Client: My target is a RelE/ParE family toxin from a type II toxin-antitoxin system of the Rhizobium/Agrobacterium group. How does my starting antibody Fv sit on it?

Target: MANKVLFHPLADADLEAIYRFIAEDSPDRAIDFVRHIQAFCKTLPDMPLRGRSRSDLGEGVRTLVLERRVVVAYRFMSDEILILRIFYAGQNIDRDKFPKL

Starting design: VH: QVQLQESGPGLVKPSQTLSLTCSFSGFFLIFFNGSMGWIRQPSGKGLEWLAHIDSDDDKYYNPSLKSRLTISKDTSKNQVSLKITSVTAADTAVYFCAHAGSYDAALHYWGQGTLVTVSS VL: DIQMTQSTSSLSASVGDRVTITCRASQSIDGELNWYQQKPGKAVKLLIYYADDLDSGVPSRFSGSGSGTDYTLTISSLQQEDFATYFCQQNYDTASTFGQGTKLEIK

Modelled complex:
């Protein structure tokens, strides 16, 4: 059984920002791309430890790269997947961008 | 832009069923990453949570009103609906729809609200 | 149900003042407390979630604190646009409830 994947408000806002950026050119491509990111996140319970460990960003934090331009940062702890942030197009990834957990 | 738009009948007679619809566009067309909920506010009074529905189609109701409430979603129309049966003057309020995140359940996005008056 | 009490229904203050609004829960809610701002004729706006986390775009003069049953919203230097009604909300229980509201008025 797959565990439920939760999205932090910051990750929801990241998805919205990615949508808006792409939708300036093509709303259809924006929808498809955001759906792809979300579907990718929903696969994490199958192999929750596959992301690179990033304890420097917080306890249990891991990152995965999607399509060379998206970094999904998530926490796996106590059998729960929490999507913390979704970084796009080379944004700097540092601790001050992460919520208190 | 995130847009949540309530629509309702404006005026409803006592004992009838009040039907409300929340329509969304933009980013919310793609996903419920959390839930959509209904909150009401009688004139000059506070906020009362009524119901919410999450992305897994699980439904939650205010216990004091549960027997009168039905929440549903229609993904083909990008709408969430609320029905309130057997209305009285106590159901006169501004009705808001709002979106809550999956993790914090806080209401990060609100519609502007629609007034419903229950009157003979 | 978990009852949320805002003991002050109306509070008068001047621009530049430090303002504190309080909210008490009928039982411990483990920091699952949100603050909202409402102005007449405007959509409700989330300010604070999880007791002390600022929502995106909320000015840093707003802050939240508290634990257990007692929570506060603080505005460090009141601005003209901050005169509004403020509501707390608990999300600890699935039957979410709001406080009665505290109206912040010009002194």
């Amino acid at each position: 059984m797959a565990n439920k994947v939760l999205f932090h408000p910051l990750a929801d806002a990241d998805l919205e920002a990615i949508y808006r950026f792409i939708a300036e050119d093509s709303p259809d491509r924006a929808i498809d791309f955001v759906r792809h990111i979300q579907a990718f996140c929903k696969t994490l319970p199958d192999m929750p430890l596959r992301g690179r460990s990033r304890s420097d960003l917080g306890e249990g934090v891991r990152t995965l790269v999607l399509e060379r331009r998206v970094v999904v940062a998530y926490r796996f702890m106590s059998d729960e997947i929490l999507i913390l942030r979704i970084f796009y197009a080379g944004q700097n990834i540092d601790r001050d961008k992460f919520p208190k957990l | 832009q995130v847009q949540l738009q309530e629509s309702g009948p404006g005026l409803v007679k006592p004992s009838q069923t009040l039907s409300l619809t929340c329509s969304f566009s933009g980013f919310f067309l793609i996903f419920f990453n959390g839930s959509m909920g209904w909150i009401r506010q009688p004139s000059g009074k506070g906020l009362e949570w009524l119901a919410h529905i999450d992305s897994d189609d699980d439904k939650y109701y205010n216990p004091s009103l549960k027997s009168r409430l039905t929440i549903s979603k229609d993904t083909s129309k990008n709408q969430v609906s609320l029905k309130i049966t057997s209305v009285t003057a106590a159901d006169t309020a501004v009705y808001f729809c709002a979106h809550a995140g999956s993790y914090d359940a806080a209401l990060h996005y609100w519609g502007q609200g629609t007034l419903v008056t229950v009157s003979s | 149900d978990i009852q949320m009490t805002q003991s002050t229904s109306s509070l008068s203050a001047s621009v530049g003042d430090r303002v504190t609004i309080t909210c008490r829960a009928s039982q411990s809610i483990d920091g699952e407390l949100n603050w909202y701002q409402q102005k007449p004729g405007k959509a409700v706006k989330l300010l604070i979630y999880y007791a002390d986390d600022l929502d995106s775009g909320v000015p840093s003069r707003f802050s939240g604190s508290g634990s257990g049953t007692d929570y506060t919203l603080t505005i460090s230097s009141l601005q003209q646009e901050d005169f509004a009604t403020y509501f707390c909300q608990q999300n600890y229980d699935t039957a979410s409830t709001f406080g009665q509201g505290t109206k912040l008025e010009i002194k």

Consultant: Every structure and binding effect here is computed rather than measured. With each chain numbered sequentially, CDR-H1 lies against the target's helices: VH Phe27 on Leu15, Glu16 and Tyr19, VH Ile30 on Ile31, Val34 and Arg35, and VH Asn33 hydrogen bonding to Asp12 and Gln38.

In CDR-H3, VH Ser102 and Tyr103 meet the target's strands, while VH Asp104 and His108 join VL Tyr49 around target Pro9. VH Tyr109 hydrogen bonds to target Glu16, and VH Gln1 to target Arg20.

Client: What does VH Gly101Arg do? That CDR-H3 glycine only grazes target Asp12.

Consultant: Predicted binding is reduced. The arginine rests on target Pro9 and the antibody shifts. VH Ser55 and Asp56 reach target Lys42, but VH His108 and VL Tyr49 leave Pro9, and VH Tyr109 loses its hydrogen bond. There seems to be too little room for a long side chain.

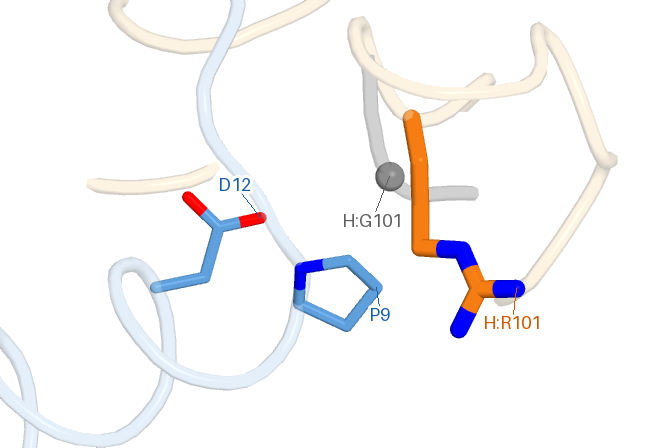
VH Gly101Arg, with the old residue in gray, the new one in orange, and target Pro9 and Asp12 in blue. The close-ups each come from a single predicted structure, whose polar contacts are dashed; the description keeps to bonds found in a majority of the models.

Client: And VH Ser102His? The serine touches target Leu6 and hydrogen bonds to the backbone of target Phe7.

Consultant: That is a large predicted loss. The complex cannot be placed reliably, so the new contacts are unknown. A ring may be unable to fit where the small hydroxyl meets the backbone.

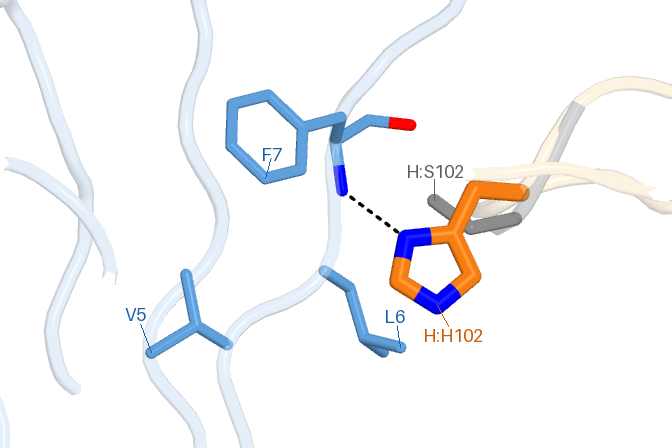
VH Ser102His beside target Val5, Leu6 and Phe7.

Client: What about VH Ser102Ile, putting a hydrophobic group in place of that serine beside target Leu6?

Consultant: Computed binding goes down sharply, again without a trustworthy placement. Isoleucine adds bulk and has no hydroxyl, and either could matter.

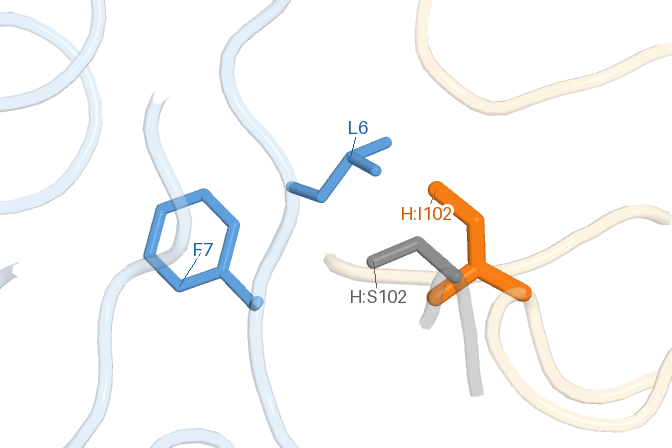
VH Ser102Ile with target Leu6 and Phe7.

Client: Next door, VH Tyr103 lies on target Leu6, His8 and Leu82. How does Tyr103Arg fare?

Consultant: It is a poorer predicted binder. Arginine keeps both leucines and forms a salt bridge with target Glu80, but it loses His8 and comes close to the positive charge of target Arg75. Losing the ring, perhaps together with that repulsion, appears to outweigh the salt bridge.

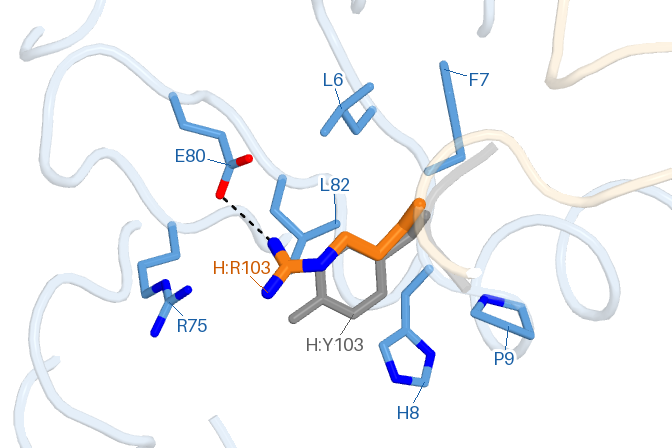
VH Tyr103Arg among target Leu6, His8, Arg75, Glu80 and Leu82.

Client: Suppose the serine that bonds to target Phe7 is trimmed, as in VH Ser102Gly?

Consultant: The predicted effect is negative, and the binding geometry is uncertain. Glycine adds no bulk, so the missing hydroxyl is a plausible cost shared with histidine and isoleucine. Crowding may explain their larger losses.

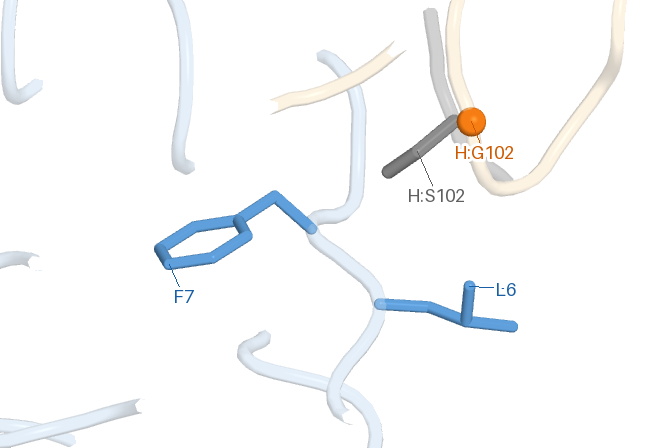
VH Ser102Gly next to target Leu6 and Phe7.

Client: VH His108 in CDR-H3 leans on target Pro9. What happens with His108Met?

Consultant: Computed binding goes down, so the starting design remains the running best. Methionine finds no lasting contact, which suggests that a flat ring suits the proline better than a flexible chain does.

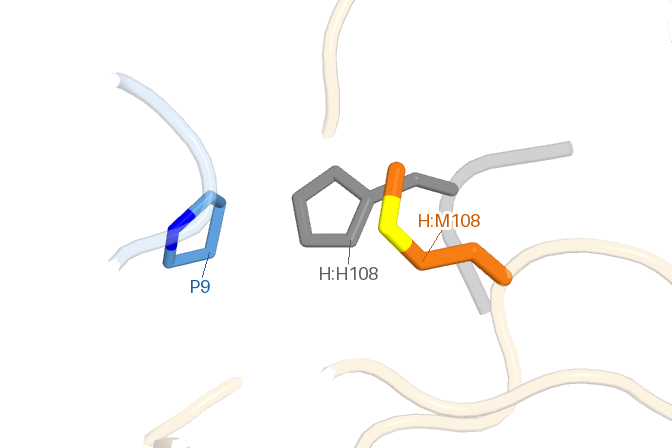
VH His108Met near target Pro9.

Client: In CDR-H1, VH Phe28 has no consistent contact with the target. What about Phe28Pro?

Consultant: Predicted binding is improved, and this candidate becomes the running best. The proline sits against target Tyr19. VH Phe31 also gains contact with target Ile31, and its backbone hydrogen bonds to target Gln38. Proline restricts the backbone and may hold the loop in a shape that fits the helices.

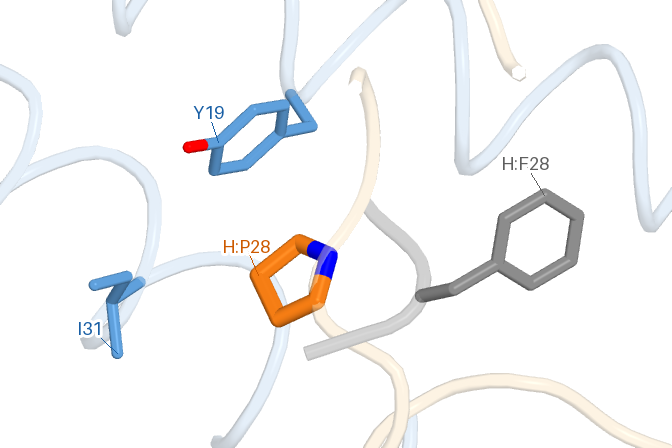
VH Phe28Pro with target Tyr19 and Ile31.

Client: On that background, what does VH Tyr103Leu do to the site on target Leu6, His8 and Leu82?

Consultant: It gives a predicted loss. Leucine keeps His8 and Leu82 but misses Leu6. Like arginine, it covers only part of the patch, so the breadth of the tyrosine probably matters.

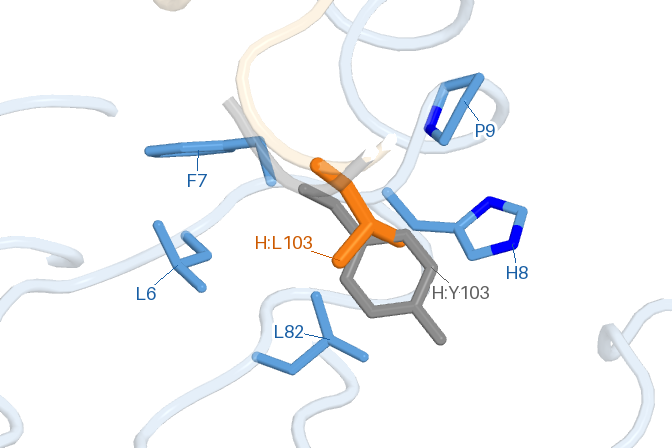
VH Tyr103Leu facing target Leu6, His8 and Leu82.

Client: VH Phe31 now touches target Ile31, Val34, Arg35 and Gln38. How about Phe31Leu?

Consultant: This is a better predicted binder, and the mutation is carried forward. Leucine nestles among target Tyr19, Ile31, Val34 and Arg35, keeping the backbone hydrogen bond to Gln38. VH Pro28 now reaches target Ile31, although VH Val2 leaves target Glu16 and VH Phe27 leaves target Val34. The smaller hydrophobic side chain may settle more easily against the helices.

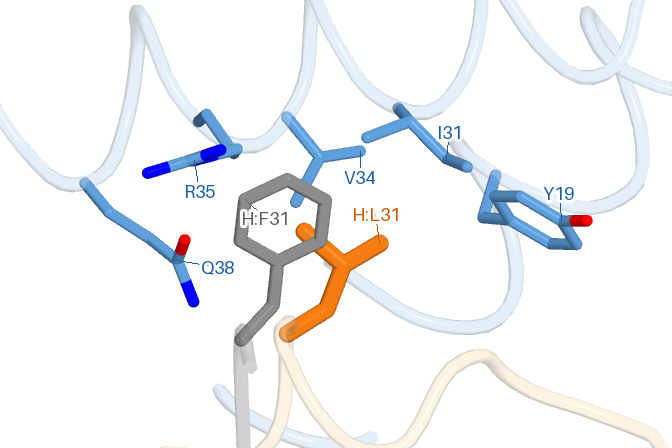
VH Phe31Leu among target Tyr19, Ile31, Val34, Arg35 and Gln38.

Client: What of VH Met36Ser, at a CDR-H1 position that does not steadily touch the target?

Consultant: Computed binding goes up, so it joins VH Phe28Pro/Phe31Leu in the running best. Serine makes no regular contact either, and the contacts do not explain the gain. An indirect effect on loop shape is possible.

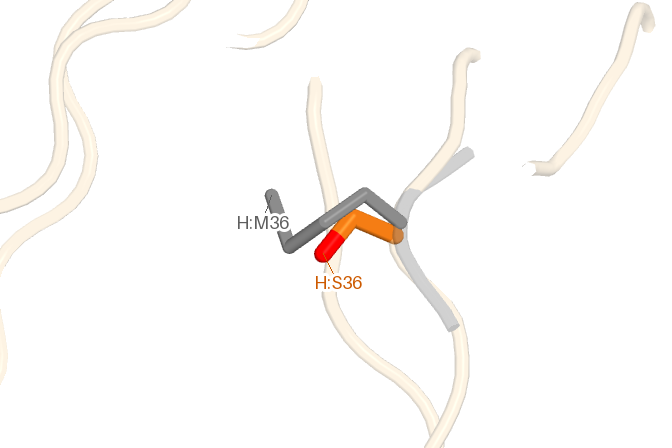
VH Met36Ser, with no target residue near enough to be drawn.

Client: And VH Leu31Gly, replacing the leucine that meets target Tyr19, Ile31, Val34 and Arg35?

Consultant: Predicted binding is greatly reduced. Glycine merely brushes target Gln38. VH Phe32 moves onto target Leu15 and Gln38, while VH Phe27 loses Leu15. The loop apparently rearranges without a hydrophobic anchor here, so leucine stays.

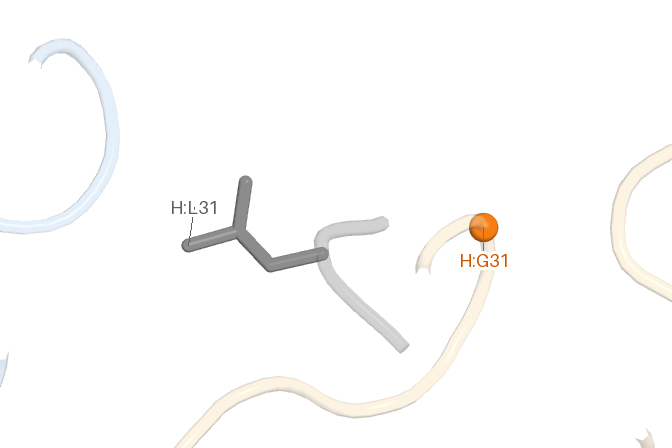
VH Leu31Gly, with the old binder laid onto the new pose and no target residue close enough to show.

Client: VH Asp58 in CDR-H2 has no persistent partner on the target. What does Asp58Leu do?

Consultant: Predicted binding is essentially unchanged, and the mutation is not kept. Leucine finds no partner either. VH Tyr109 loses some packing against target Glu16, with little apparent cost.

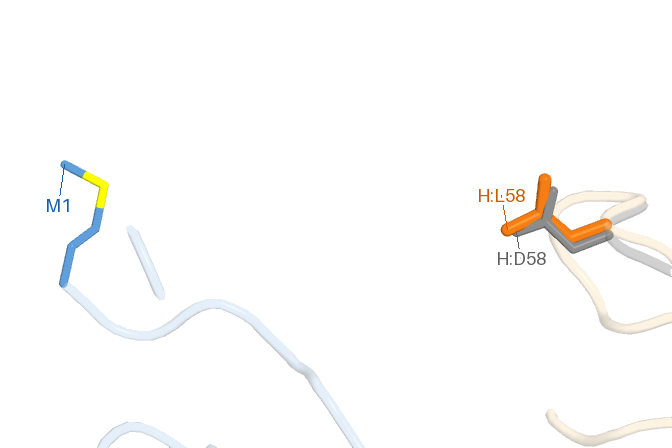
VH Asp58Leu with target Met1.

Client: In the same loop, VH Ser55 also lacks a stable contact. What about Ser55Asp?

Consultant: The predicted effect is about neutral, so serine stays. The aspartate does not engage the target, and probably lies too far out for its charge to matter.

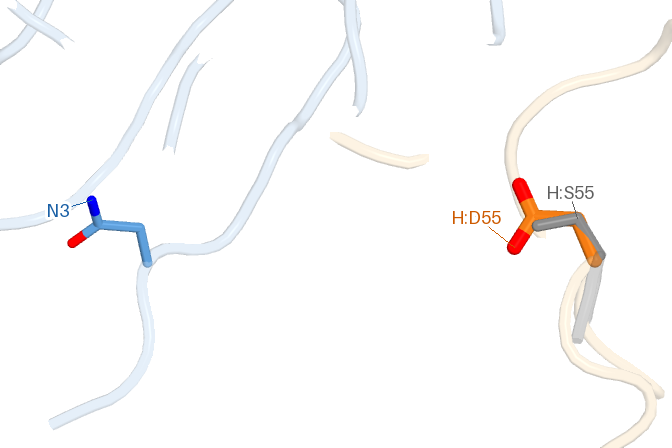
VH Ser55Asp with target Asn3.

Client: VH Asn33 touches target Phe7 and hydrogen bonds to Asp12 and Gln38. How does Asn33Met compare?

Consultant: Computed binding stays about level, and asparagine is retained. Methionine gives up the hydrogen bonds but lies against target Phe7 and Gln38, so packing may compensate for them.

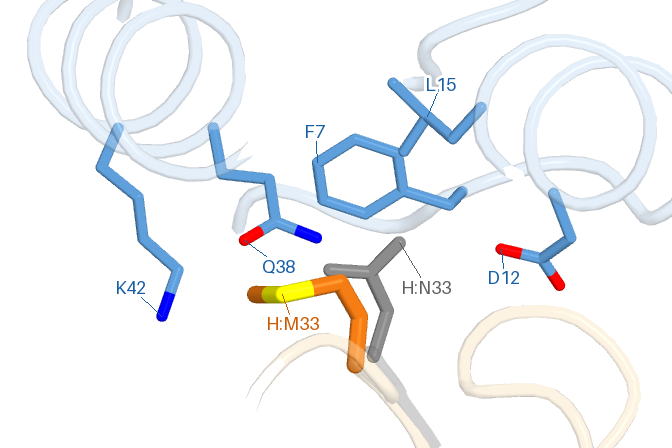
VH Asn33Met among target Phe7, Asp12, Leu15, Gln38 and Lys42.

Client: What about VL Asp52Trp in CDR-L2, where the aspartate has no lasting hold on the target?

Consultant: There is no clear predicted gain or loss, and the running best stands. Even tryptophan makes no consistent contact, which suggests that this position is outside the interface.

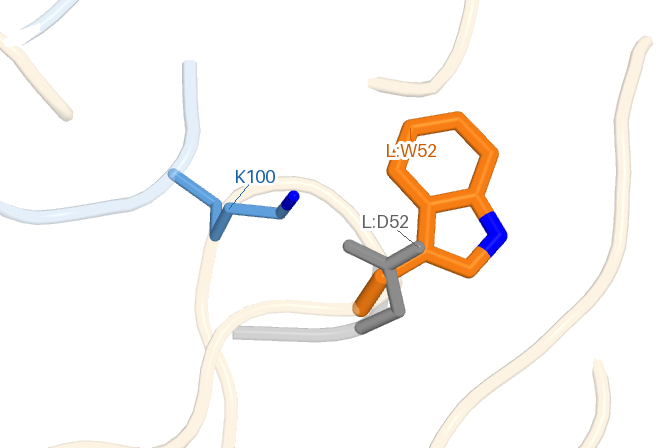
VL Asp52Trp with target Lys100.

Client: In the running best, VH Ile30 rests on target Arg35. What does Ile30Tyr do?

Consultant: It makes a poorer predicted binder. Tyrosine keeps Arg35 and adds target Ile31, so the contacts alone do not account for the loss. The larger ring might disturb how the loop sits.

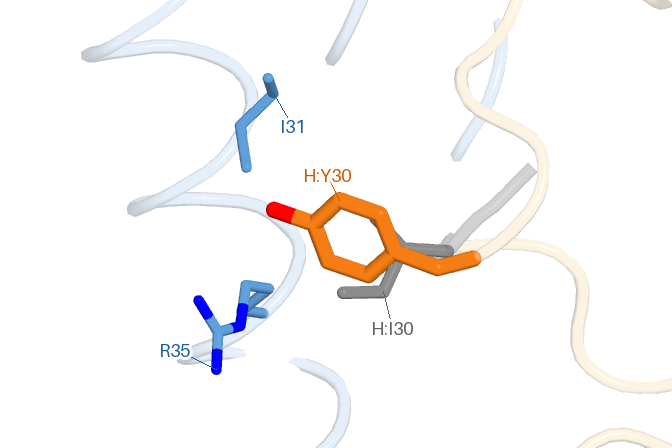
VH Ile30Tyr beside target Ile31 and Arg35.

Client: Which design is best overall?

Consultant: The one carrying VH Phe28Pro/Phe31Leu/Met36Ser, with VL unchanged. It is a far better predicted binder than the start, and its interface is modelled with confidence.

Final design: VH: QVQLQESGPGLVKPSQTLSLTCSFSGFPLILFNGSSGWIRQPSGKGLEWLAHIDSDDDKYYNPSLKSRLTISKDTSKNQVSLKITSVTAADTAVYFCAHAGSYDAALHYWGQGTLVTVSS VL: DIQMTQSTSSLSASVGDRVTITCRASQSIDGELNWYQQKPGKAVKLLIYYADDLDSGVPSRFSGSGSGTDYTLTISSLQQEDFATYFCQQNYDTASTFGQGTKLEIK

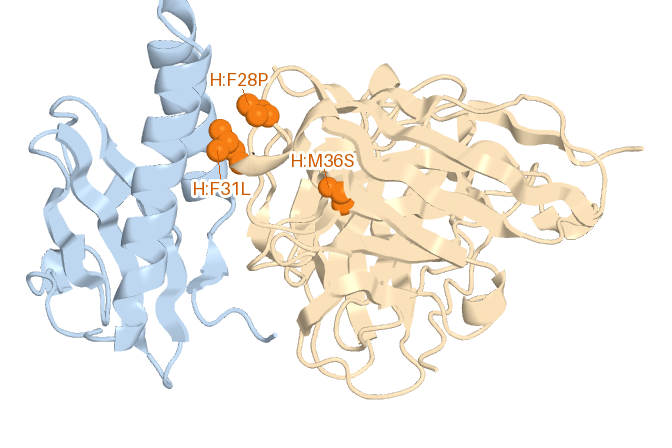
The final complex, with the target in pale blue, the binder in pale orange, and the side chains of VH Phe28Pro/Phe31Leu/Met36Ser as orange spheres.

Client: So what does this target want from a binder?

Consultant: On the helical face around target Tyr19, Ile31, Val34 and Arg35, the predictions favor compact hydrophobic residues: VH Pro28, Ile30 and Leu31, each preferred to the aromatic alternative. VH Phe27 lies alongside them. VH position 33 accepts asparagine or methionine, and serine is favored at VH 36 for reasons that remain unclear.

At the strands, they favor the small hydroxyl of VH Ser102 for the backbone of target Phe7, and the broad ring of VH Tyr103 across target Leu6, His8 and Leu82. VH His108 is preferred to methionine on target Pro9. VL Tyr49 on Pro9 and VH Tyr109 on target Glu16 complete the interface, though like VH Phe27 they are untested.

Above all, the predictions argue against bulk at VH 102 and against removing the side chain at VH 31. They also disfavor glycine at VH 102, arginine at VH 101, and arginine or leucine at VH 103. The outlying mutations in CDR-H2 and CDR-L2 make little predicted difference.